Minibinder designs against a nucleotide-binding universal stress protein

A phenylalanine on a loop marks this site on a UspA-family nucleotide-binding universal stress protein from Alphaproteobacteria. Beside it lie helical stretches rich in aromatic and aliphatic side chains, and another loop bearing aspartates. The binder was a helical miniprotein of 79 residues. All structures and binding effects described here were computed, not measured.

Target sequence: MSSLFKHILACIDLGDVPTSAQVIAAAMETVGADDTLHVFTAVPDFGRSIVGSFFPGDYEKTAIQKARDALHGFIDTHVPKGTRVQAVIGHGNIYEEILVAADKVKADLIVIGSHRPELKDYLLGPNAARVVRHAQVSVLVVRER

Starting binder: SNPDKKPFFDMIIDMLSEMYKKMTDPEQKKRLKKILDELERRFKEDPGSIDLRELIDIMEDAKTVEELLKKLEEFLAAQ

Here is the predicted structure of the unmutated complex.
């Protein structure tokens, strides 16, 4: 059976492994034998915030290395062996970097978590809402159960 | 699971602590110190009580120390 999507971008938050595992599980329902799963996470870029003015450069290398190591460990644990899988790391605002990564890997599906909202009236966190609004491809939003 | 959250939490605390050391405004330093103490207290009691993604988003977006402190104080009041 032909799969509906060929390049699936699964966007995870290494600070929220349970939600990220649910995102992977949902994404794997869309991944056929010849499809590619791209597992994406973003490293925050504090260079445009006041926080970054206190840390010119040396923090970034440490954060990127930690994210790379954690992403490889996450893939090893949660992505079934035999899957065509690619690790993708963005550096910057997560919403912007999801869209950049999707374009770079030619994704035809973005899979994201809803991000648990702080306010009782929110249905989606701000990053998920921005991705849904601006994406040029299908978006599957995985809600926490 | 709190084991997966501790390295990112420690990173956040380290960054805010270094800001505290480098800041010069006494009132802003007092506010940041209270924020740091409260974050550490809450994480120690229940690591799941802190939404690390939202905390990171605040730190990524704030353009001034005052905006950062206000947003972090609001974050703690809402948690």
């Amino acid at each position: 059976m032909s799969s509906l999507f060929k390049h699936i971008l699964a966007c995870i938050d290494l600070g929220d492994v349970p939600t990220s595992a649910q995102v992977i599980a949902a994404a794997m329902e869309t991944v056929g034998a010849d499809d590619t799963l791209h597992v994406f996470t973003a490293v925050p870029d504090f260079g445009r915030s006041i926080v970054g003015s206190f840390f010119p450069g040396d923090y970034e290398k440490t954060a990127i290395q930690k994210a790379r190591d954690a992403l490889h460990g996450f893939i090893d644990t949660h992505v079934p062996k035999g899957t065509r899988v690619q690790a993708v790391i963005g550096h910057g605002n997560i919403y912007e970097e999801i869209l950049v990564a999707a374009d770079k890997v030619k994704a035809d599906l973005i899979v994201i978590g809803s991000h648990r909202p702080e306010l009782k009236d929110y249905l989606l966190g701000p990053n998920a809402a921005r991705v849904v609004r601006h994406a040029q491809v299908s978006v599957l939003v995985v809600r926490e159960r | 699971s709190n084991p997966d959250k501790k390295p990112f939490f420690d990173m956040i605390i380290d960054m805010l602590s270094e800001m505290y050391k480098k800041m010069t405004d006494p009132e802003q330093k007092k506010r940041l110190k209270k924020i740091l103490d409260e974050l550490e207290r809450r994480f120690k009691e229940d690591p799941g009580s802190i939404d690390l993604r939202e905390l990171i988003d605040i730190m990524e977006d704030a353009k001034t120390v005052e905006e950062l402190l206000k947003k972090l104080e609001e974050f703690l009041a809402a948690q």

Each design was built on and compared with the best one so far, called the reference. Substitutions were always in the binder.

1. Met19 to Glu, Asp51 to Val and Leu68 to Arg were combined. Met19 had packed against target Val51 and Phe54, Leu68 against target Ile50 and Val51, and Asp51 had sat near the like-charged target Glu118. The variant's predicted hold on the target was far weaker, and no reliable pose emerged. Placing two charges against a hydrophobic patch was the likely cost, though the substitutions were not separated.

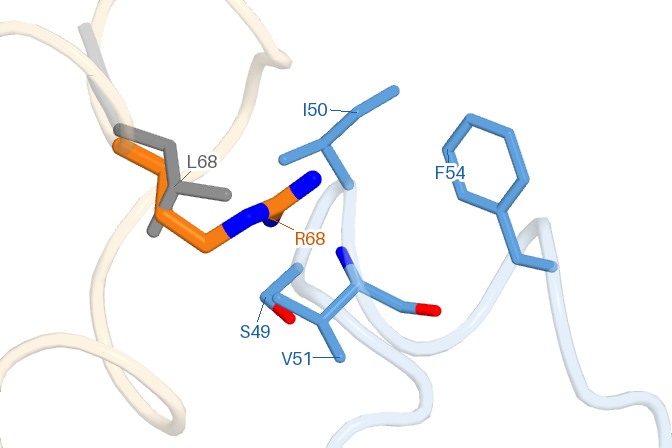
Leu68 to Arg near target Ile50, Val51 and Phe54, with the variant overlaid on the earlier pose, the old side chain gray, the new one orange and target residues blue. Dashes in these pictures mark polar contacts in a single prediction; the description keeps to bonds found in a majority of the models.

2. This design made Asp4 to Glu, Asp57 to Asn and Leu68 to Val. Asp4 had rested on target Val17, Asp57 had no steady partner, and Leu68 had covered target Ile50 and Val51. The computed outcome against the reference was a loss. Glu4 and Asn57 behaved like their predecessors, but Val68 only grazed its partners, and binder Met19 and Val65 each lost a contact with the same patch. Valine may have been too short to fill the space.

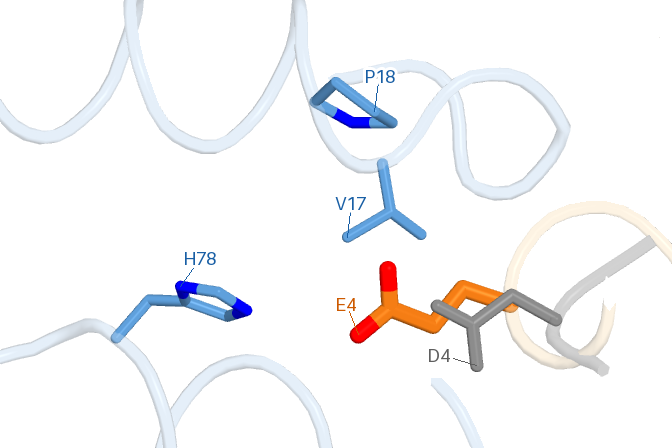
Asp4 to Glu, with target Val17, Pro18 and His78.

3. Phe8 to Asn, Met19 to Arg and Leu68 to Arg replaced side chains that had packed on target Leu14, on Val51 and Phe54, and on Ile50 and Val51, respectively. The predicted effect on binding was strongly unfavorable, with no dependable pose. Three hydrophobic anchors had become polar at once, probably leaving too little to hold the surfaces together.

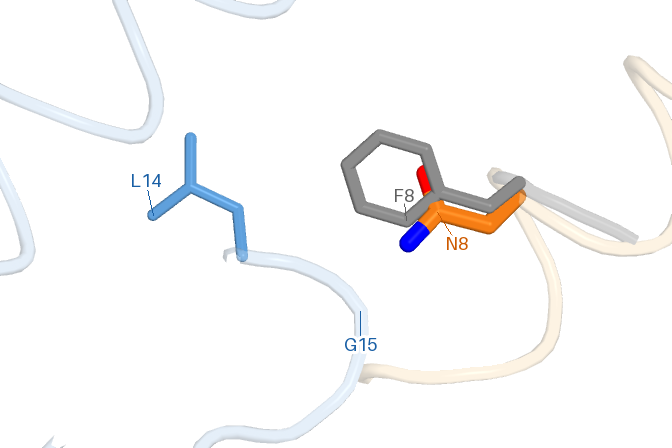
Phe8 to Asn near target Leu14 and Gly15, with the variant overlaid on the earlier pose.

4. Met15 to Glu was paired with Glu60 to Gln. Met15 had lain among target Phe46, Phe55 and Tyr59, while Glu60 had packed on target Pro44 and Phe46 and hydrogen-bonded to the Asp45 backbone. With these substitutions, the modelled complex weakened. Gln60 kept the hydrogen bond and Phe46, but Glu15 retained only Tyr59. A carboxylate among aromatic rings seemed the likelier cause.

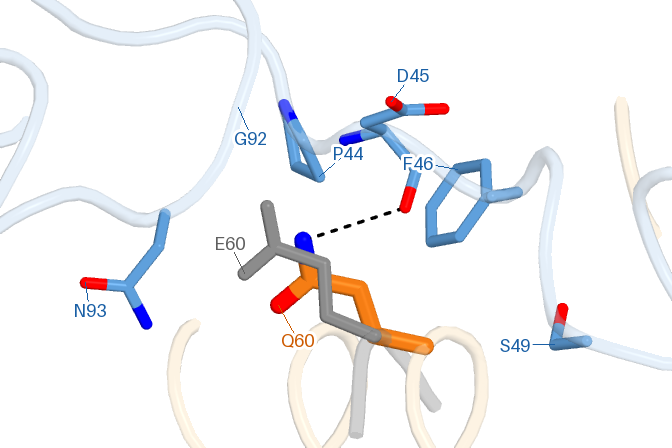
Glu60 to Gln, with target Pro44, Asp45 and Phe46.

5. Met19 to Tyr was made alone, at a position that had touched target Val51 and Phe54. The binder's predicted hold was weaker. Tyr19 reached target Ile50 and kept Phe54 but left Val51, while binder Met23 lost Phe54 and Val65 lost Ile50. The rigid ring apparently disturbed neighbors that the flexible methionine had accommodated.

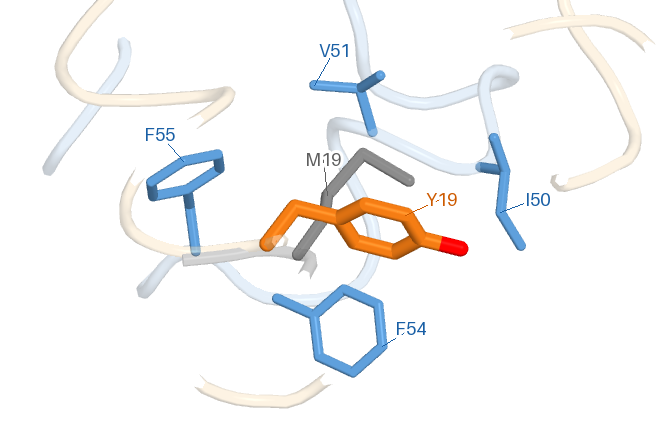
Met19 to Tyr, with target Ile50, Val51, Phe54 and Phe55.

6. Met15 to Leu came with Met59 to Tyr. Met15 had contacted target Phe46, Phe55 and Tyr59, and Met59 had packed on target Phe46 and Val51, with a backbone hydrogen bond to Ser49. Relative to the reference, the computed result was a loss. The binder's new tyrosine preserved its contacts, but Leu15 missed Phe55, and binder Glu60 and Leu68 lost Phe46 and Val51, respectively. Leucine's shorter reach or tyrosine's bulk could have been responsible.

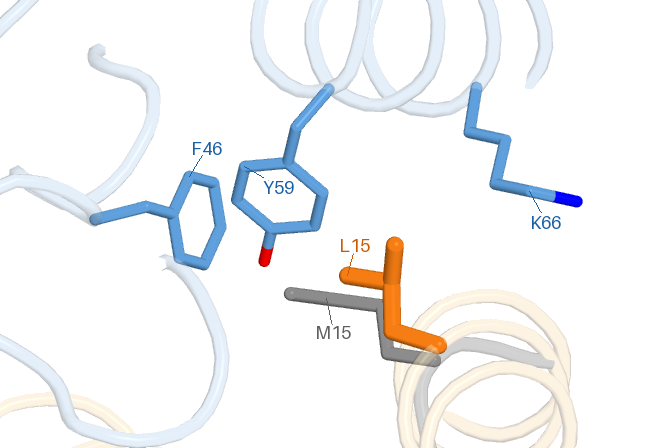
Met15 to Leu near target Phe46, Tyr59 and Lys66, with the old binder overlaid on the new pose.

7. Phe8 to Tyr, Asp10 to Glu and Asp61 to Thr were made together. Phe8 had packed on target Leu14, Asp10 had no steady partner, and Asp61 had only brushed target Ser49. The predicted effect was favorable, and this design became the reference. Tyr8 touched target Pro44 and Ala67 as well as Leu14, while Glu10 and Thr61 added no steady contact. Binder Met11 gained target Phe46 and Met19 gained Phe55, although Asp4 left Val17. Broader packing around the tyrosine was a plausible explanation, but no design isolated it.

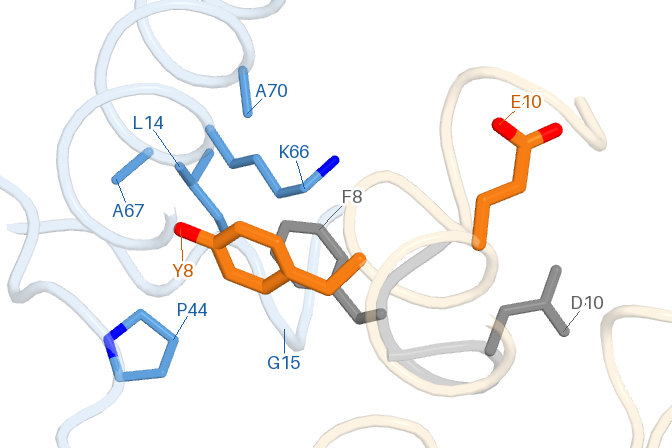
Phe8 to Tyr and Asp10 to Glu, with target Leu14, Pro44, Lys66 and Ala67.

8. Lys5 to Gln and Phe75 to Leu changed a residue that had grazed target Val17 and another with no steady target contact. With the pair, the modelled complex strengthened, and both were carried into the new reference. Neither new side chain held a steady contact in this model, so the contacts did not explain the gain.

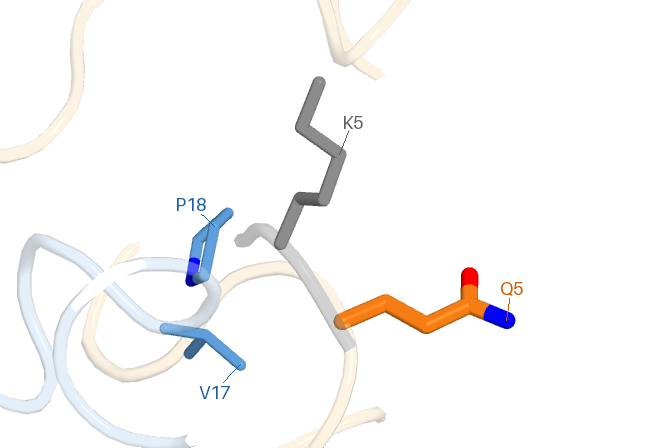
Lys5 to Gln, with target Val17 and Pro18.

9. Glu60 to Asn shortened a side chain that had hydrogen-bonded to the backbone of target Asp45 and packed on Phe46. The predicted hold was much weaker. Asn60 still touched Phe46 but bonded to that residue's backbone instead. Farther away, binder Tyr8 lost target Pro44 and Lys66, and binder Glu10 lost a salt bridge to Lys66 that was present in the reference. Reaching a different backbone group may have altered how the binder sat.

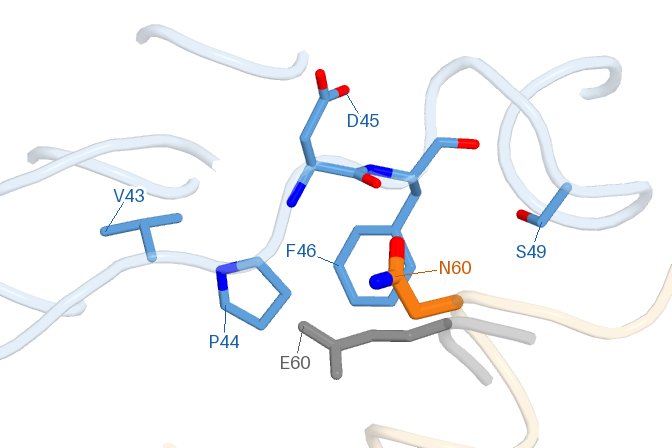
Glu60 to Asn, with target Pro44, Asp45, Phe46 and Ser49.

10. Glu60 to Arg reversed the charge at the same contact with target Asp45 and Phe46. The computed outcome was a large loss. Arg60 packed on target Pro44 and Phe46 without the backbone hydrogen bond, and binder Tyr8 lost target Pro44, Lys66 and Ala67. New salt bridges, from binder Asp14 to target Lys66 and binder Arg53 to target Asp16, did not compensate. Together with the asparagine result, this suggested a need for a hydrogen-bond acceptor of glutamate's length.

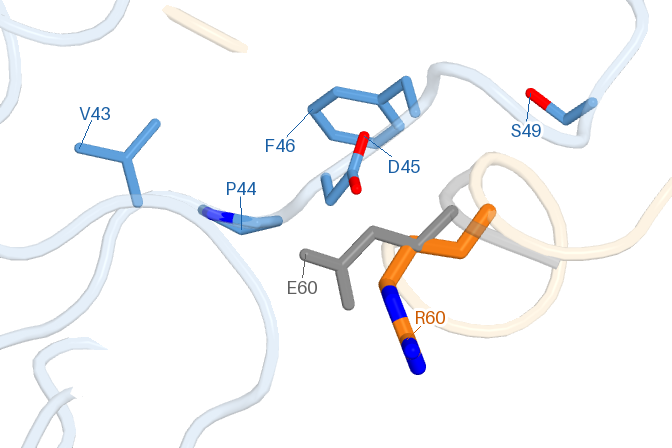
Glu60 to Arg, with target Pro44, Asp45, Phe46 and Ser49.

11. Asp51 to Ser removed a loop carboxylate that, in the current reference, formed a salt bridge with target Arg116. The predicted effect was neutral, and the reference was kept. Ser51 had no steady partner, and binder Glu60 gained packing on target Asp45. The bridge was probably worth little, as is common for ion pairs exposed to water.

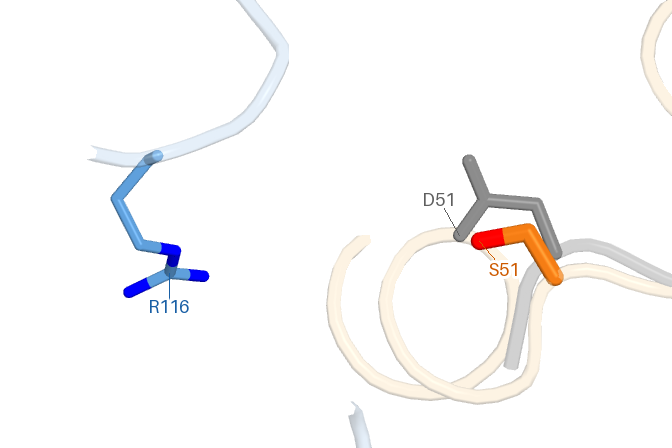
Asp51 to Ser, with target Arg116.

12. Arg53 to Tyr was combined with Ala62 to Trp. Arg53 had formed a salt bridge with target Asp13 and a backbone hydrogen bond with Gly15, and had packed on Gly15 and the like-charged Arg116. Ala62 had bonded backbone to backbone with target Ile50. The modelled complex weakened greatly and had no reliable pose. Losing the ion pair, crowding a close backbone contact, or both could have caused this.

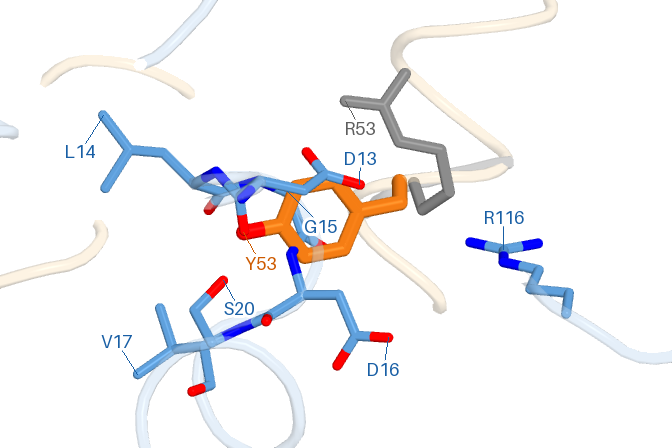
Arg53 to Tyr near target Asp13, Gly15 and Arg116, with the variant overlaid on the earlier pose.

13. Arg53 to Asn alone altered the same contacts with target Asp13, Gly15 and Arg116. The predicted hold was far weaker. Asn53 kept only a hydrogen bond to Asp13. Binder Gln5 gained one to the target Gly15 backbone, but Tyr8 lost target Pro44 and Lys66, and Glu10 lost its salt bridge. Arginine's charge and reach apparently mattered more than its unfavorable proximity to Arg116.

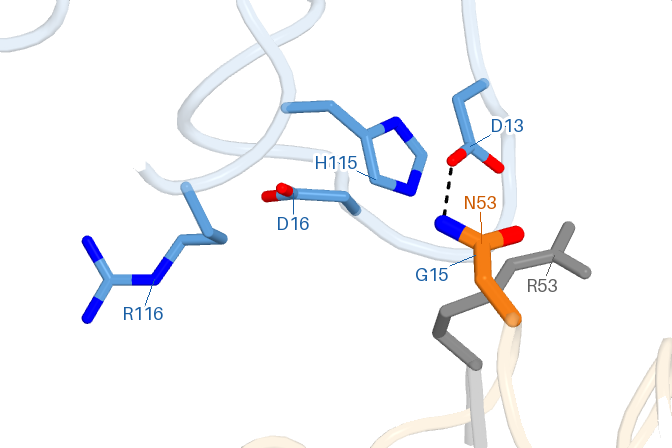
Arg53 to Asn, with target Asp13, Gly15 and Arg116.

14. This design made Met11 to Asn, Asp51 to Trp and Leu52 to Asn. Met11 had packed on target Phe46, Ala63 and Lys66, Asp51 had paired with target Arg116, and Leu52 had rested on target Gly15. The computed outcome was a large loss. The pose shifted, with Asn11 only grazing Lys66, Trp51 brushing target Leu119 and Asn52 bonding to the Gly15 backbone. Binder Pro7 and Tyr8 also lost contacts with the target helix bearing Lys66. Removing two hydrophobic contacts was a likely cause, though the tryptophan's bulk could have contributed.

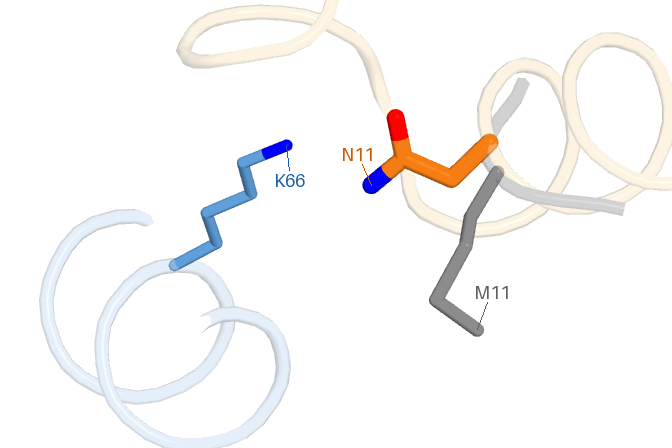
Met11 to Asn near target Lys66, with the old binder overlaid on the new pose.

15. Asp4 to Phe accompanied Met15 to Phe. In the reference, Asp4 had hydrogen-bonded to target Thr77, and Met15 had packed on target Phe46, Phe55 and Tyr59. The predicted effect was unfavorable. Phe4 spread over target Leu14, Val17, Ala70, Gly73 and Phe74, and Phe15 added Ala63, yet binder Pro7 lost Ala70 and Tyr8 lost Lys66 and Ala67. One or both rings may have propped the binder's first helix away from the target.

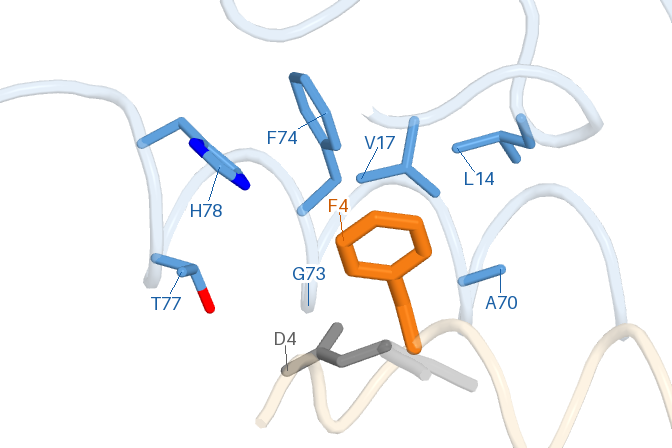
Asp4 to Phe, with target Leu14, Val17, Ala70, Phe74 and Thr77.

16. Met15 to Phe, Lys22 to Phe and Leu52 to Phe were made together. Met15 had sat among target Phe46, Phe55 and Tyr59, Lys22 had packed on target Phe54 and bonded to its backbone, and Leu52 had covered target Gly15. The modelled complex weakened sharply, leaving no dependable pose. Crowding and the loss of lysine's hydrogen bond were both plausible causes.

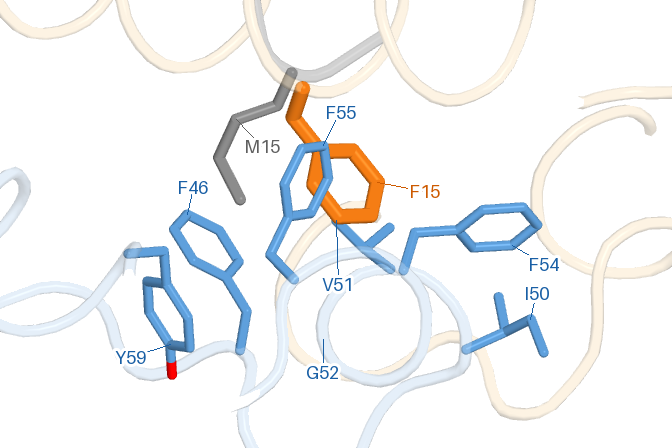
Met15 to Phe near target Phe46, Phe55 and Tyr59, with the variant overlaid on the earlier pose.

17. Asp4 to Ala removed the side chain that had hydrogen-bonded to target Thr77. The binder's predicted hold was stronger, and this design became the reference. Ala4 packed on target Phe74, and binder Asn2 gained Val17. A small nonpolar group probably suited this hydrophobic edge, avoiding both the charge of aspartate or glutamate and the bulk of phenylalanine.

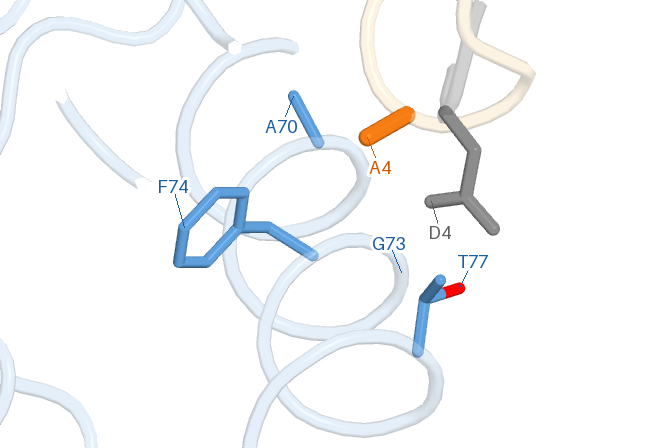
Asp4 to Ala, with target Ala70, Gly73, Phe74 and Thr77.

18. Leu52 to His changed the residue lying on target Gly15. The computed outcome was a large loss. His52 kept Gly15 and added packing and a hydrogen bond with target Asp13, while binder Tyr8 gained Gly15 and a bond to the target Ala42 backbone. However, binder Ala4 lost target Phe74, and Gln5 lost the contacts it had in the reference with Val17 and the Leu14 backbone. The polar ring seemed to rearrange this end of the interface at the expense of the first helix's tip.

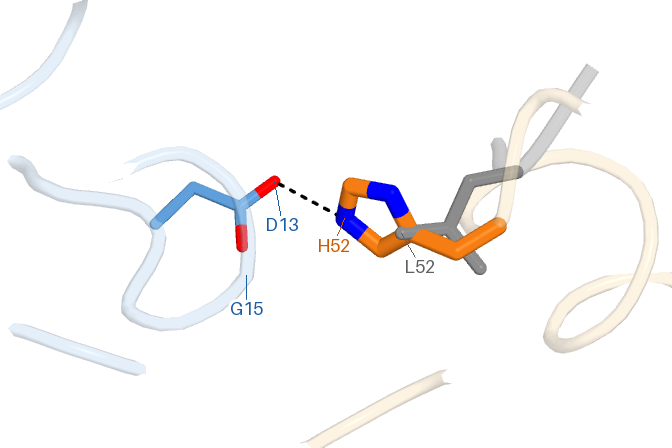
Leu52 to His near target Asp13 and Gly15, with the old binder overlaid on the new pose.

19. Leu68 to Phe enlarged a side chain that had packed on target Ile50 and Val51. The predicted effect was neutral, and the reference stood. Phe68 kept both partners, suggesting that the position had room for a larger hydrophobic group but nothing to gain from it.

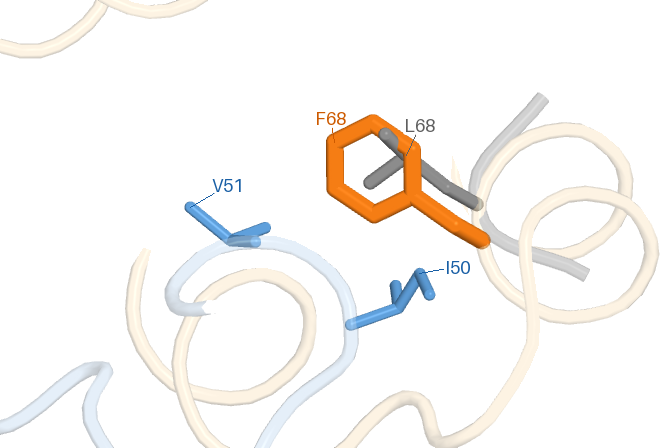
Leu68 to Phe, with target Ile50 and Val51.

Design 17 was the best overall, with a confidently modelled interface and predicted binding far better than that of the start. It carried Asp4 to Ala, Lys5 to Gln, Phe8 to Tyr, Asp10 to Glu, Asp61 to Thr and Phe75 to Leu.

Final binder: SNPAQKPYFEMIIDMLSEMYKKMTDPEQKKRLKKILDELERRFKEDPGSIDLRELIDIMETAKTVEELLKKLEELLAAQ

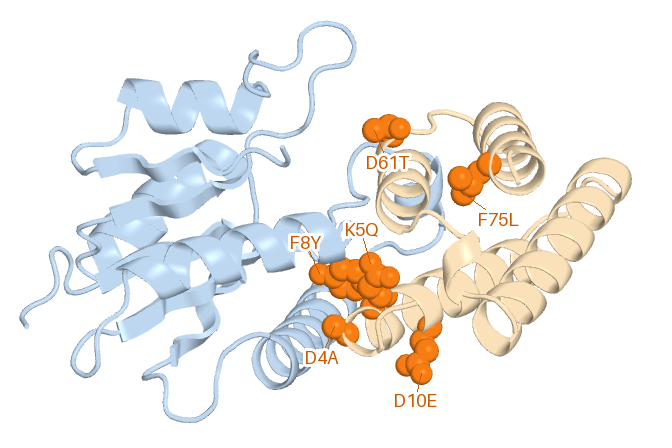
The final complex, with the target pale blue, the binder pale orange and side chains that differ from the start as orange spheres.

The predictions favored a flexible hydrophobic face against target Phe46, Ile50, Val51, Phe54, Phe55 and Tyr59. Binder methionines 11, 15, 19 and 59 supplied much of it, although only Met19 was substituted alone, and position 68 accepted leucine or phenylalanine. Along the first helix, the favored designs had a small alanine at position 4 against target Phe74, and a tyrosine at position 8 spanning target Leu14, Pro44 and the helix around Ala67.

The predictions also favored two specific polar contacts: binder Arg53 paired with target Asp13, and binder Glu60 reaching the target Asp45 backbone. Next to Arg53, leucine at position 52 was preferred over histidine for covering target Gly15, whereas the salt bridge from binder Asp51 was dispensable. The things to avoid were charges on the hydrophobic face, rings in place of the methionines, and new contacts that came at the cost of the first helix's packing on the target.